Designing a minibinder against a Listeria SseB family protein

The target is an SseB family protein from Listeria monocytogenes.

Target sequence: MTAEKIENNELLYKIDLLSKEHNECNQNLFYQAFKKSKLLLPVILKEENSINIIKISDERGNDYLPVFTDLENLSLYEDIGDAQVVVFTLTDFIQIINADSNIKGIAINPFSNNFIVQRKIFGF

Starting binder sequence: MRRSERRLVDELTEGGNVIRFYVYREGDATIAEVYINGELRVVVILERGVNIIAIPSDYVFPSFRAMVELIKRAIRIVREAAR

Nothing here is measured: structures and outcomes alike are computed predictions.

Problem: The first step makes the binder substitutions Ala54→Ser and Arg65→His. Is predicted binding tighter, looser or the same?

Solution: Tighter. On the binder's helix, Arg65 only rests against target Asn49, whereas His65 adds hydrogen bonding, including through its backbone. On strand 5, Ser54 largely gives up alanine's contact with target Val87. The new bonds may help, but neither substitution is tested alone. Both enter the parent sequence, the best design so far, on which each step builds.

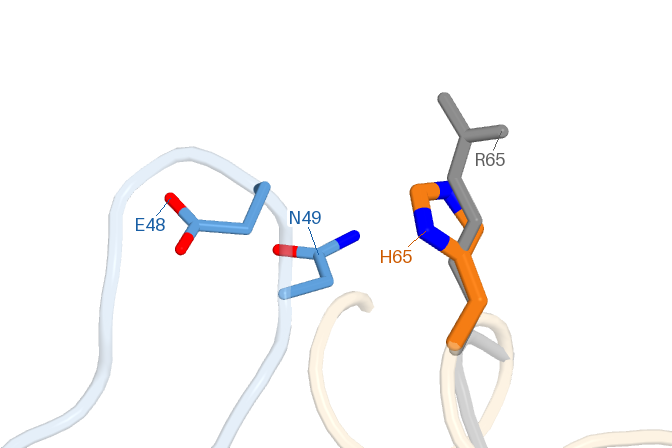
Arg65→His near target Glu48 and Asn49, with the old side chain gray, the new one orange and target residues blue. These views use one predicted model apiece and draw its polar contacts as dashes; some don't hold up in repeat predictions, and the text doesn't count them.

Problem: Following Ile52→Trp and His65→Tyr, how does the binder compare with the parent sequence?

Solution: It is predicted to bind far worse, and no reliable placement emerges. In the parent sequence, Ile52 on strand 5 lies against target Leu71, and His65 bonds to target Asn49. Tryptophan may be too bulky, though either substitution could be responsible. Both are dropped.

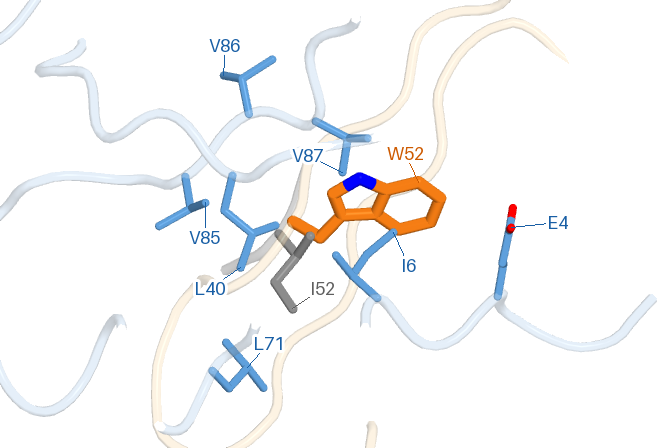
Ile52→Trp overlaid on the parent pose, near target Leu40, Leu71, Val85 and Val87.

Problem: After Glu47→Arg and Ile53→Lys, does predicted binding go down?

Solution: Yes, steeply, and the binding pose becomes uncertain. Glu47 on strand 4 normally touches target Leu71, while Ile53 meets target Gln84 and Val86 and pairs its backbone with Val85 and Val87. A charge within that strand pairing could be costly, as could the charge reversal at position 47. Neither is kept.

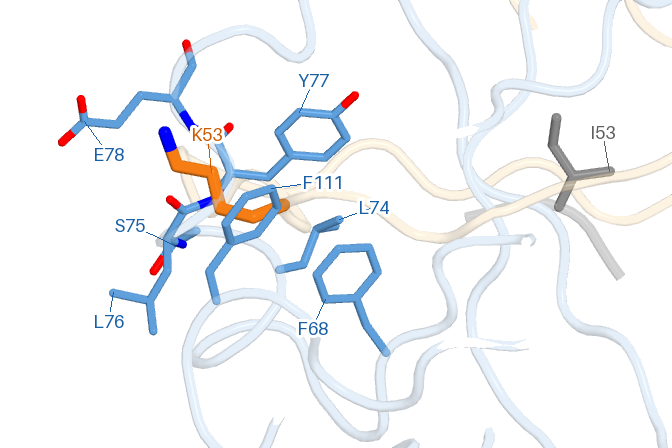
Ile53→Lys overlaid on the parent pose, with target Phe68, Leu74, Tyr77 and Glu78.

Problem: Is Ile31→Val harmful or helpful?

Solution: Neither, by prediction. This strand 3 residue sits against target Ala3 before and after, so isoleucine's extra carbon seems dispensable. The parent sequence keeps Ile31.

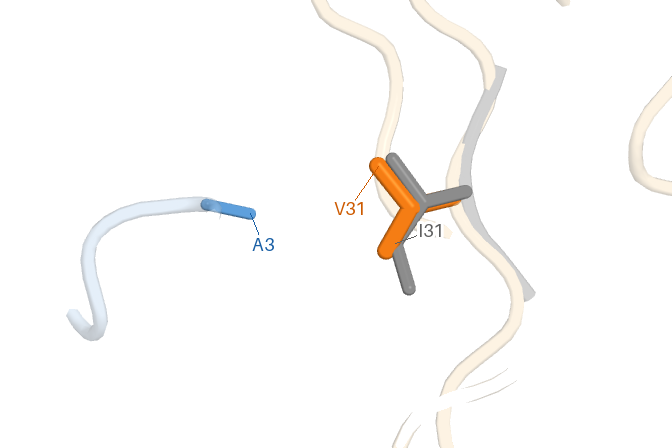
Ile31→Val beside target Ala3.

Problem: Does the Ile45→Val variant hold the target more tightly?

Solution: Seemingly not; its modelled grip stays similar. The shorter side chain on strand 4 hardly reaches target Ala3, which isoleucine contacts, and binder Tyr24 loses its hydrogen bond to the backbone of target Met1. Neither contact appears essential. Ile45 stays.

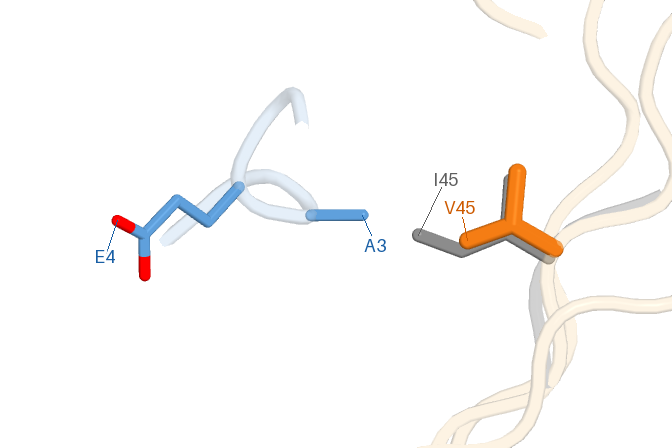
Ile45→Val near target Ala3 and Glu4.

Problem: What is the verdict on Val68→Thr: tighter, looser or the same?

Solution: Much looser, as computed. From the helix, Val68 nestles against target Asn49 and Ile51, while Thr68 makes no lasting contact. Binder His65 also loses its backbone bond to Asn49, and binder Val50 leaves target Leu74. Threonine swaps a methyl for a hydroxyl at similar size, suggesting that this spot prefers a nonpolar group. Val68 remains.

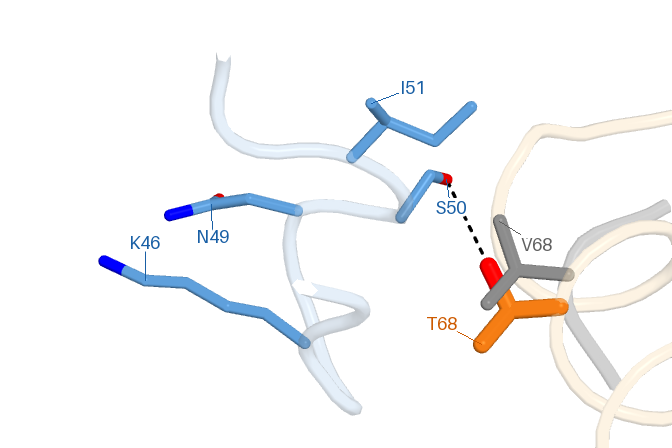
Val68→Thr with target Lys46, Asn49, Ser50 and Ile51.

Problem: With Phe64→Val and Val68→Leu, how does binding compare with that of the parent sequence?

Solution: It is predicted to be worse. Phe64 on the helix covers target Ser50 and Ile51, but Val64 merely grazes Asn49. Leu68 keeps valine's partners and adds target Ser50. Lost reach at position 64 is a plausible cause, although the larger leucine might also displace the helix. Both are discarded.

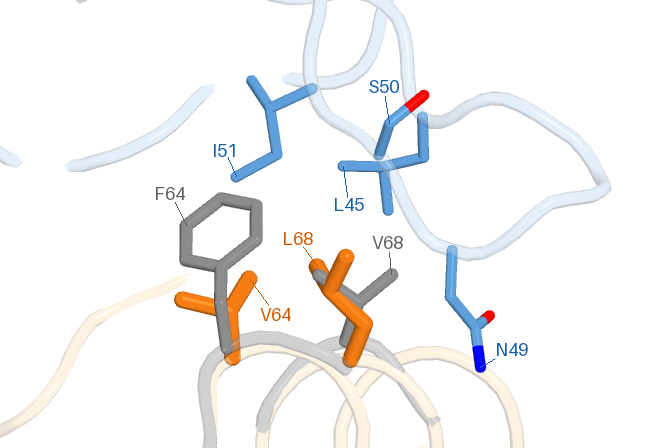
Phe64→Val and Val68→Leu with target Leu45, Asn49, Ser50 and Ile51.

Problem: Does modelled binding fall after His65→Asn and Val68→Thr?

Solution: Yes, a long way. Asn65 only brushes target Glu48 and Asn49, without histidine's hydrogen bonds. Thr68 loses target Ile51, though this time it touches Leu45 and bonds to Asn49. Threonine alone is already damaging, so asparagine's share is unclear. The parent sequence stands.

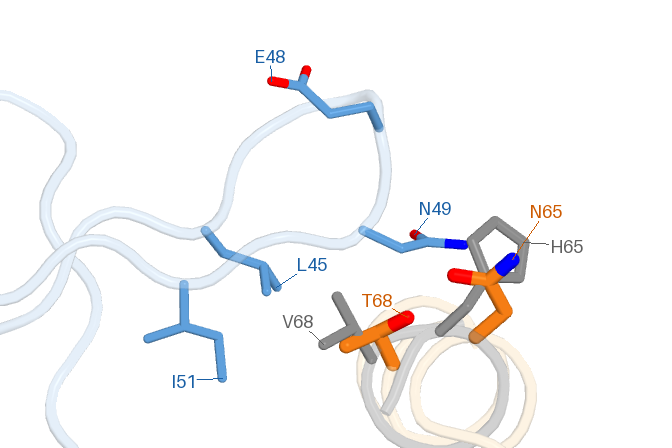
His65→Asn and Val68→Thr with target Leu45, Glu48, Asn49 and Ile51.

Problem: Is Ile52→Phe together with Glu69→Arg harmful or helpful?

Solution: Very harmful in the prediction, which yields no trustworthy pose. Ile52 originally meets target Leu71, while Glu69 on the helix skims target Asn49. An aromatic residue at position 52 again accompanies a large loss, hinting at crowding, but the charge reversal could matter too. Neither carries forward.

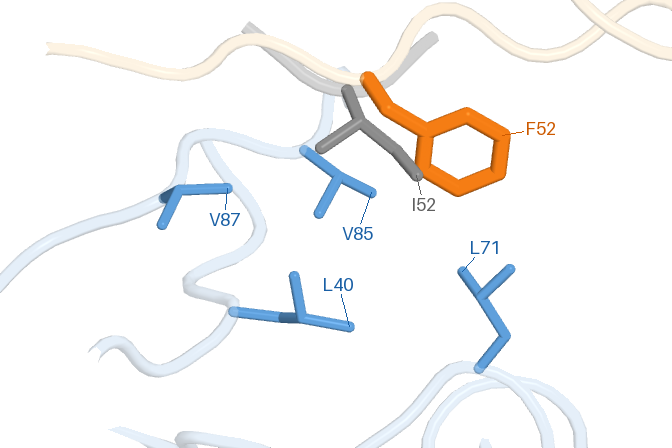
Ile52→Phe near target Leu40, Leu71, Val85 and Val87.

Problem: Does Glu69→Phe alone give a firmer hold?

Solution: Seemingly not; the predicted grip loosens greatly. Both side chains scarcely touch target Asn49, so their own contacts do not explain this. Elsewhere, binder Val50 and Ile53 lose target Leu74 and Gln84 respectively, and binder His65 loses its backbone bond to Asn49, suggesting an indirect shift. Glu69 stays.

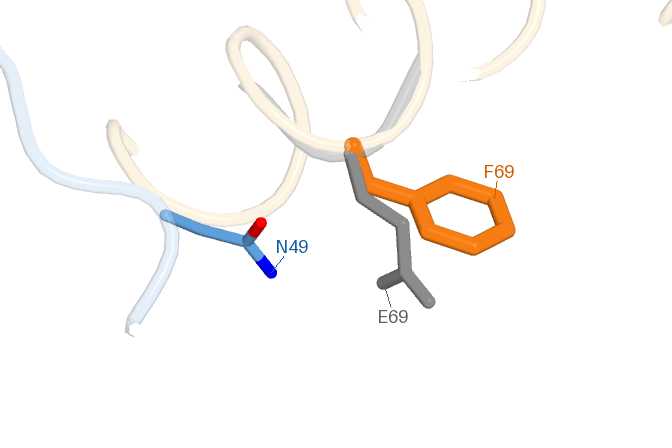
Glu69→Phe beside target Asn49.

Problem: Do Glu33→Lys and Glu69→Leu leave binding tighter, looser or the same?

Solution: Far looser, by prediction. On strand 3, Lys33 bonds to the backbone of target Met1, which glutamate hardly reaches. Leu69 remains marginal to target Asn49, yet the binder again loses the Val50 contact with target Leu74 and the His65 backbone bond. Every replacement of Glu69 accompanies a large loss, so its negative charge may matter. Both substitutions are dropped.

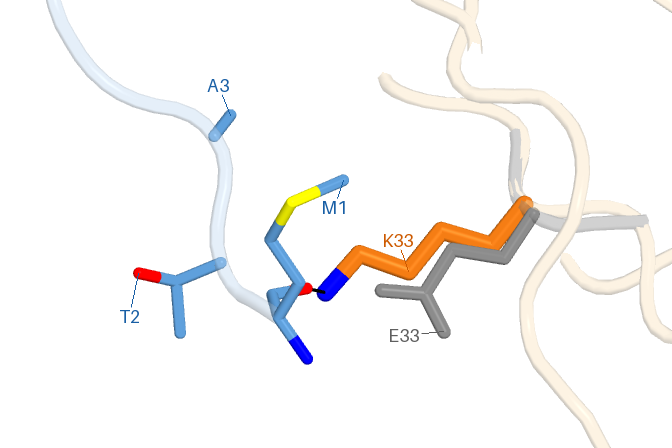
Glu33→Lys with target Met1, Thr2 and Ala3.

Problem: Following Glu33→Met and Leu40→Val, how does the binder compare with the parent sequence?

Solution: It is expected to bind better. Met33 lies against target Met1 and Thr2, where glutamate makes little contact. On strand 4, Val40 meets Met1, whereas the parent's Leu40 has no steady partner. Binder Lys72 also gains a bond to the backbone of target Glu47. A nonpolar patch plausibly suits the target's N-terminal methionine, though the credit cannot be divided. Both join the parent sequence.

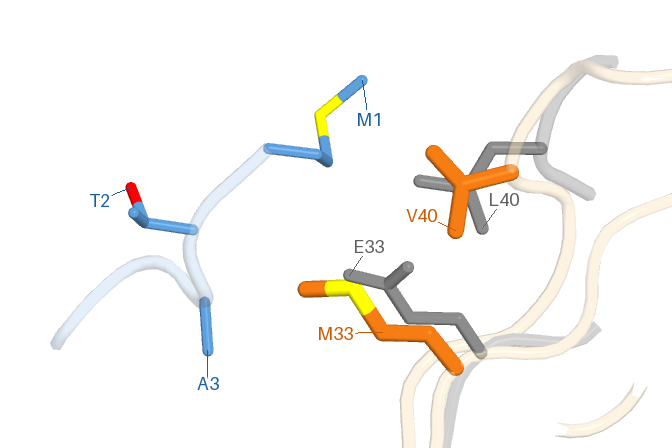
Glu33→Met and Leu40→Val with target Met1, Thr2 and Ala3.

Problem: After His65→Tyr and Ile71→Phe in the binder's helix, does computed binding drop?

Solution: No, it stays about level. Tyr65 keeps the packing and backbone bond with target Asn49, trading the other hydrogen bond for contact with Glu48. Phe71 settles against target Leu45, which isoleucine only grazes. Gains and losses may cancel, and neither substitution is adopted. Tolerance of tyrosine here points toward Trp52 as the trouble in the second step.

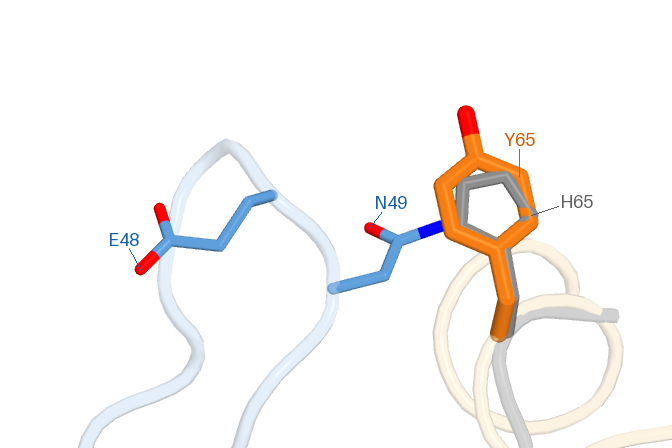
His65→Tyr beside target Glu48 and Asn49.

Problem: Is Ile53→Val combined with Lys72→Ile harmful or helpful?

Solution: Apparently very harmful, with no dependable complex predicted. From the helix, Lys72 leans on target Leu45 and hydrogen-bonds to Asn49 and the backbones of Lys46 and Glu47. An isoleucine side chain cannot make such bonds. Shortening Ile53, which touches target Val86 within the strand pairing, may also contribute. Both are rejected.

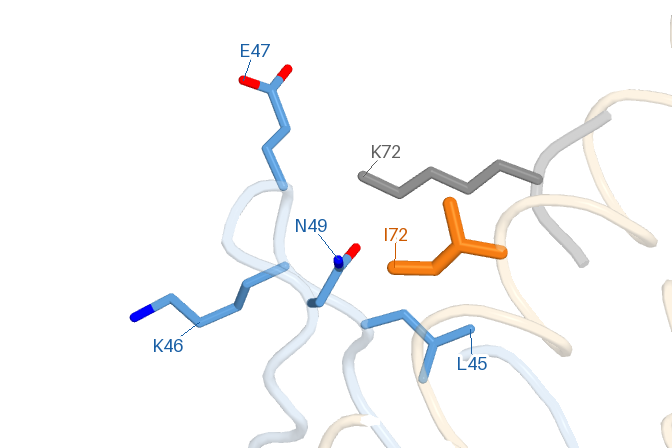
Lys72→Ile with target Leu45, Lys46, Glu47 and Asn49.

Problem: Does the variant with Ile53→Val and Lys72→Ser hold on more tightly?

Solution: Seemingly not; its modelled grip is far looser and its pose unresolved. Serine is polar but probably too short to replace lysine's bonds to target Lys46, Glu47 and Asn49. Because Val53 appears in this step and the previous one, losing lysine is not established as the cause. The parent sequence is unchanged.

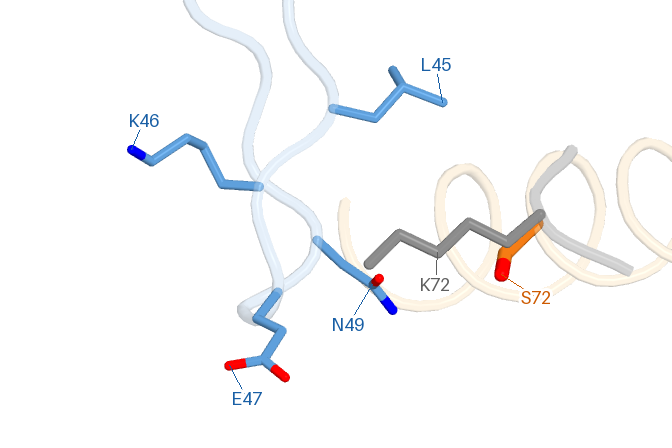
Lys72→Ser overlaid on the parent pose, with target Leu45, Lys46, Glu47 and Asn49.

Problem: What is the verdict on Phe64→Glu: tighter, looser or the same?

Solution: Tighter, in the prediction. Glu64 still rests on target Ser50 and replaces the ring's packing against Ile51 with a hydrogen bond to that residue's backbone. Binder Val68 gains target Leu45, although binder His65, Glu69 and Lys72 give up some hydrogen bonding. The carboxylate probably satisfies an exposed backbone NH, which neither phenylalanine nor valine can do. Glu64 is kept.

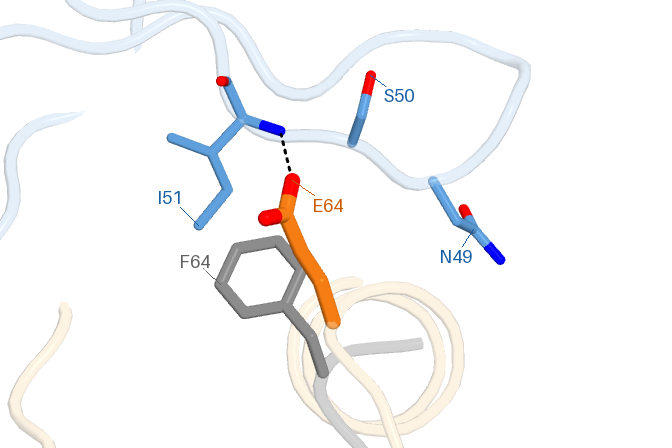
Phe64→Glu with target Asn49, Ser50 and Ile51.

The best design overall carries Glu33→Met, Leu40→Val, Ala54→Ser, Phe64→Glu and Arg65→His. It is predicted to bind far better than the start, with a confidently modelled interface.

Final binder sequence: MRRSERRLVDELTEGGNVIRFYVYREGDATIAMVYINGEVRVVVILERGVNIISIPSDYVFPSEHAMVELIKRAIRIVREAAR

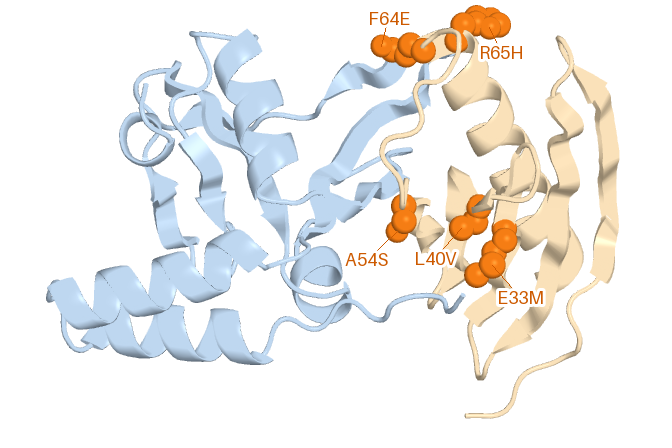
The final complex, with the target pale blue, the binder pale orange and side chains that differ from the start as orange spheres.

The predictions favor a binder whose Asn51 and Ile53 pair backbones with target Val85 and Val87, while aliphatic Val50 and Ile52 cover target Leu71. Along the binder's helix, they favor a hydrogen-bond acceptor at 64 reaching the backbone of target Ile51, a residue at 65 that both packs against and bonds to target Asn49, nonpolar valine at 68, glutamate at 69 and probably the long donor Lys72. Near the target's N-terminus, binder Met33 and Val40 are favored together, though Val40 has no steady contact in the final model, and positions 31 and 45 each tolerate valine.

They argue most clearly against binder Thr68 and Phe69. Aromatics at 52, lysine or valine at 53, valine at 64 and removal of Lys72 also look risky, but that evidence comes only from combined substitutions.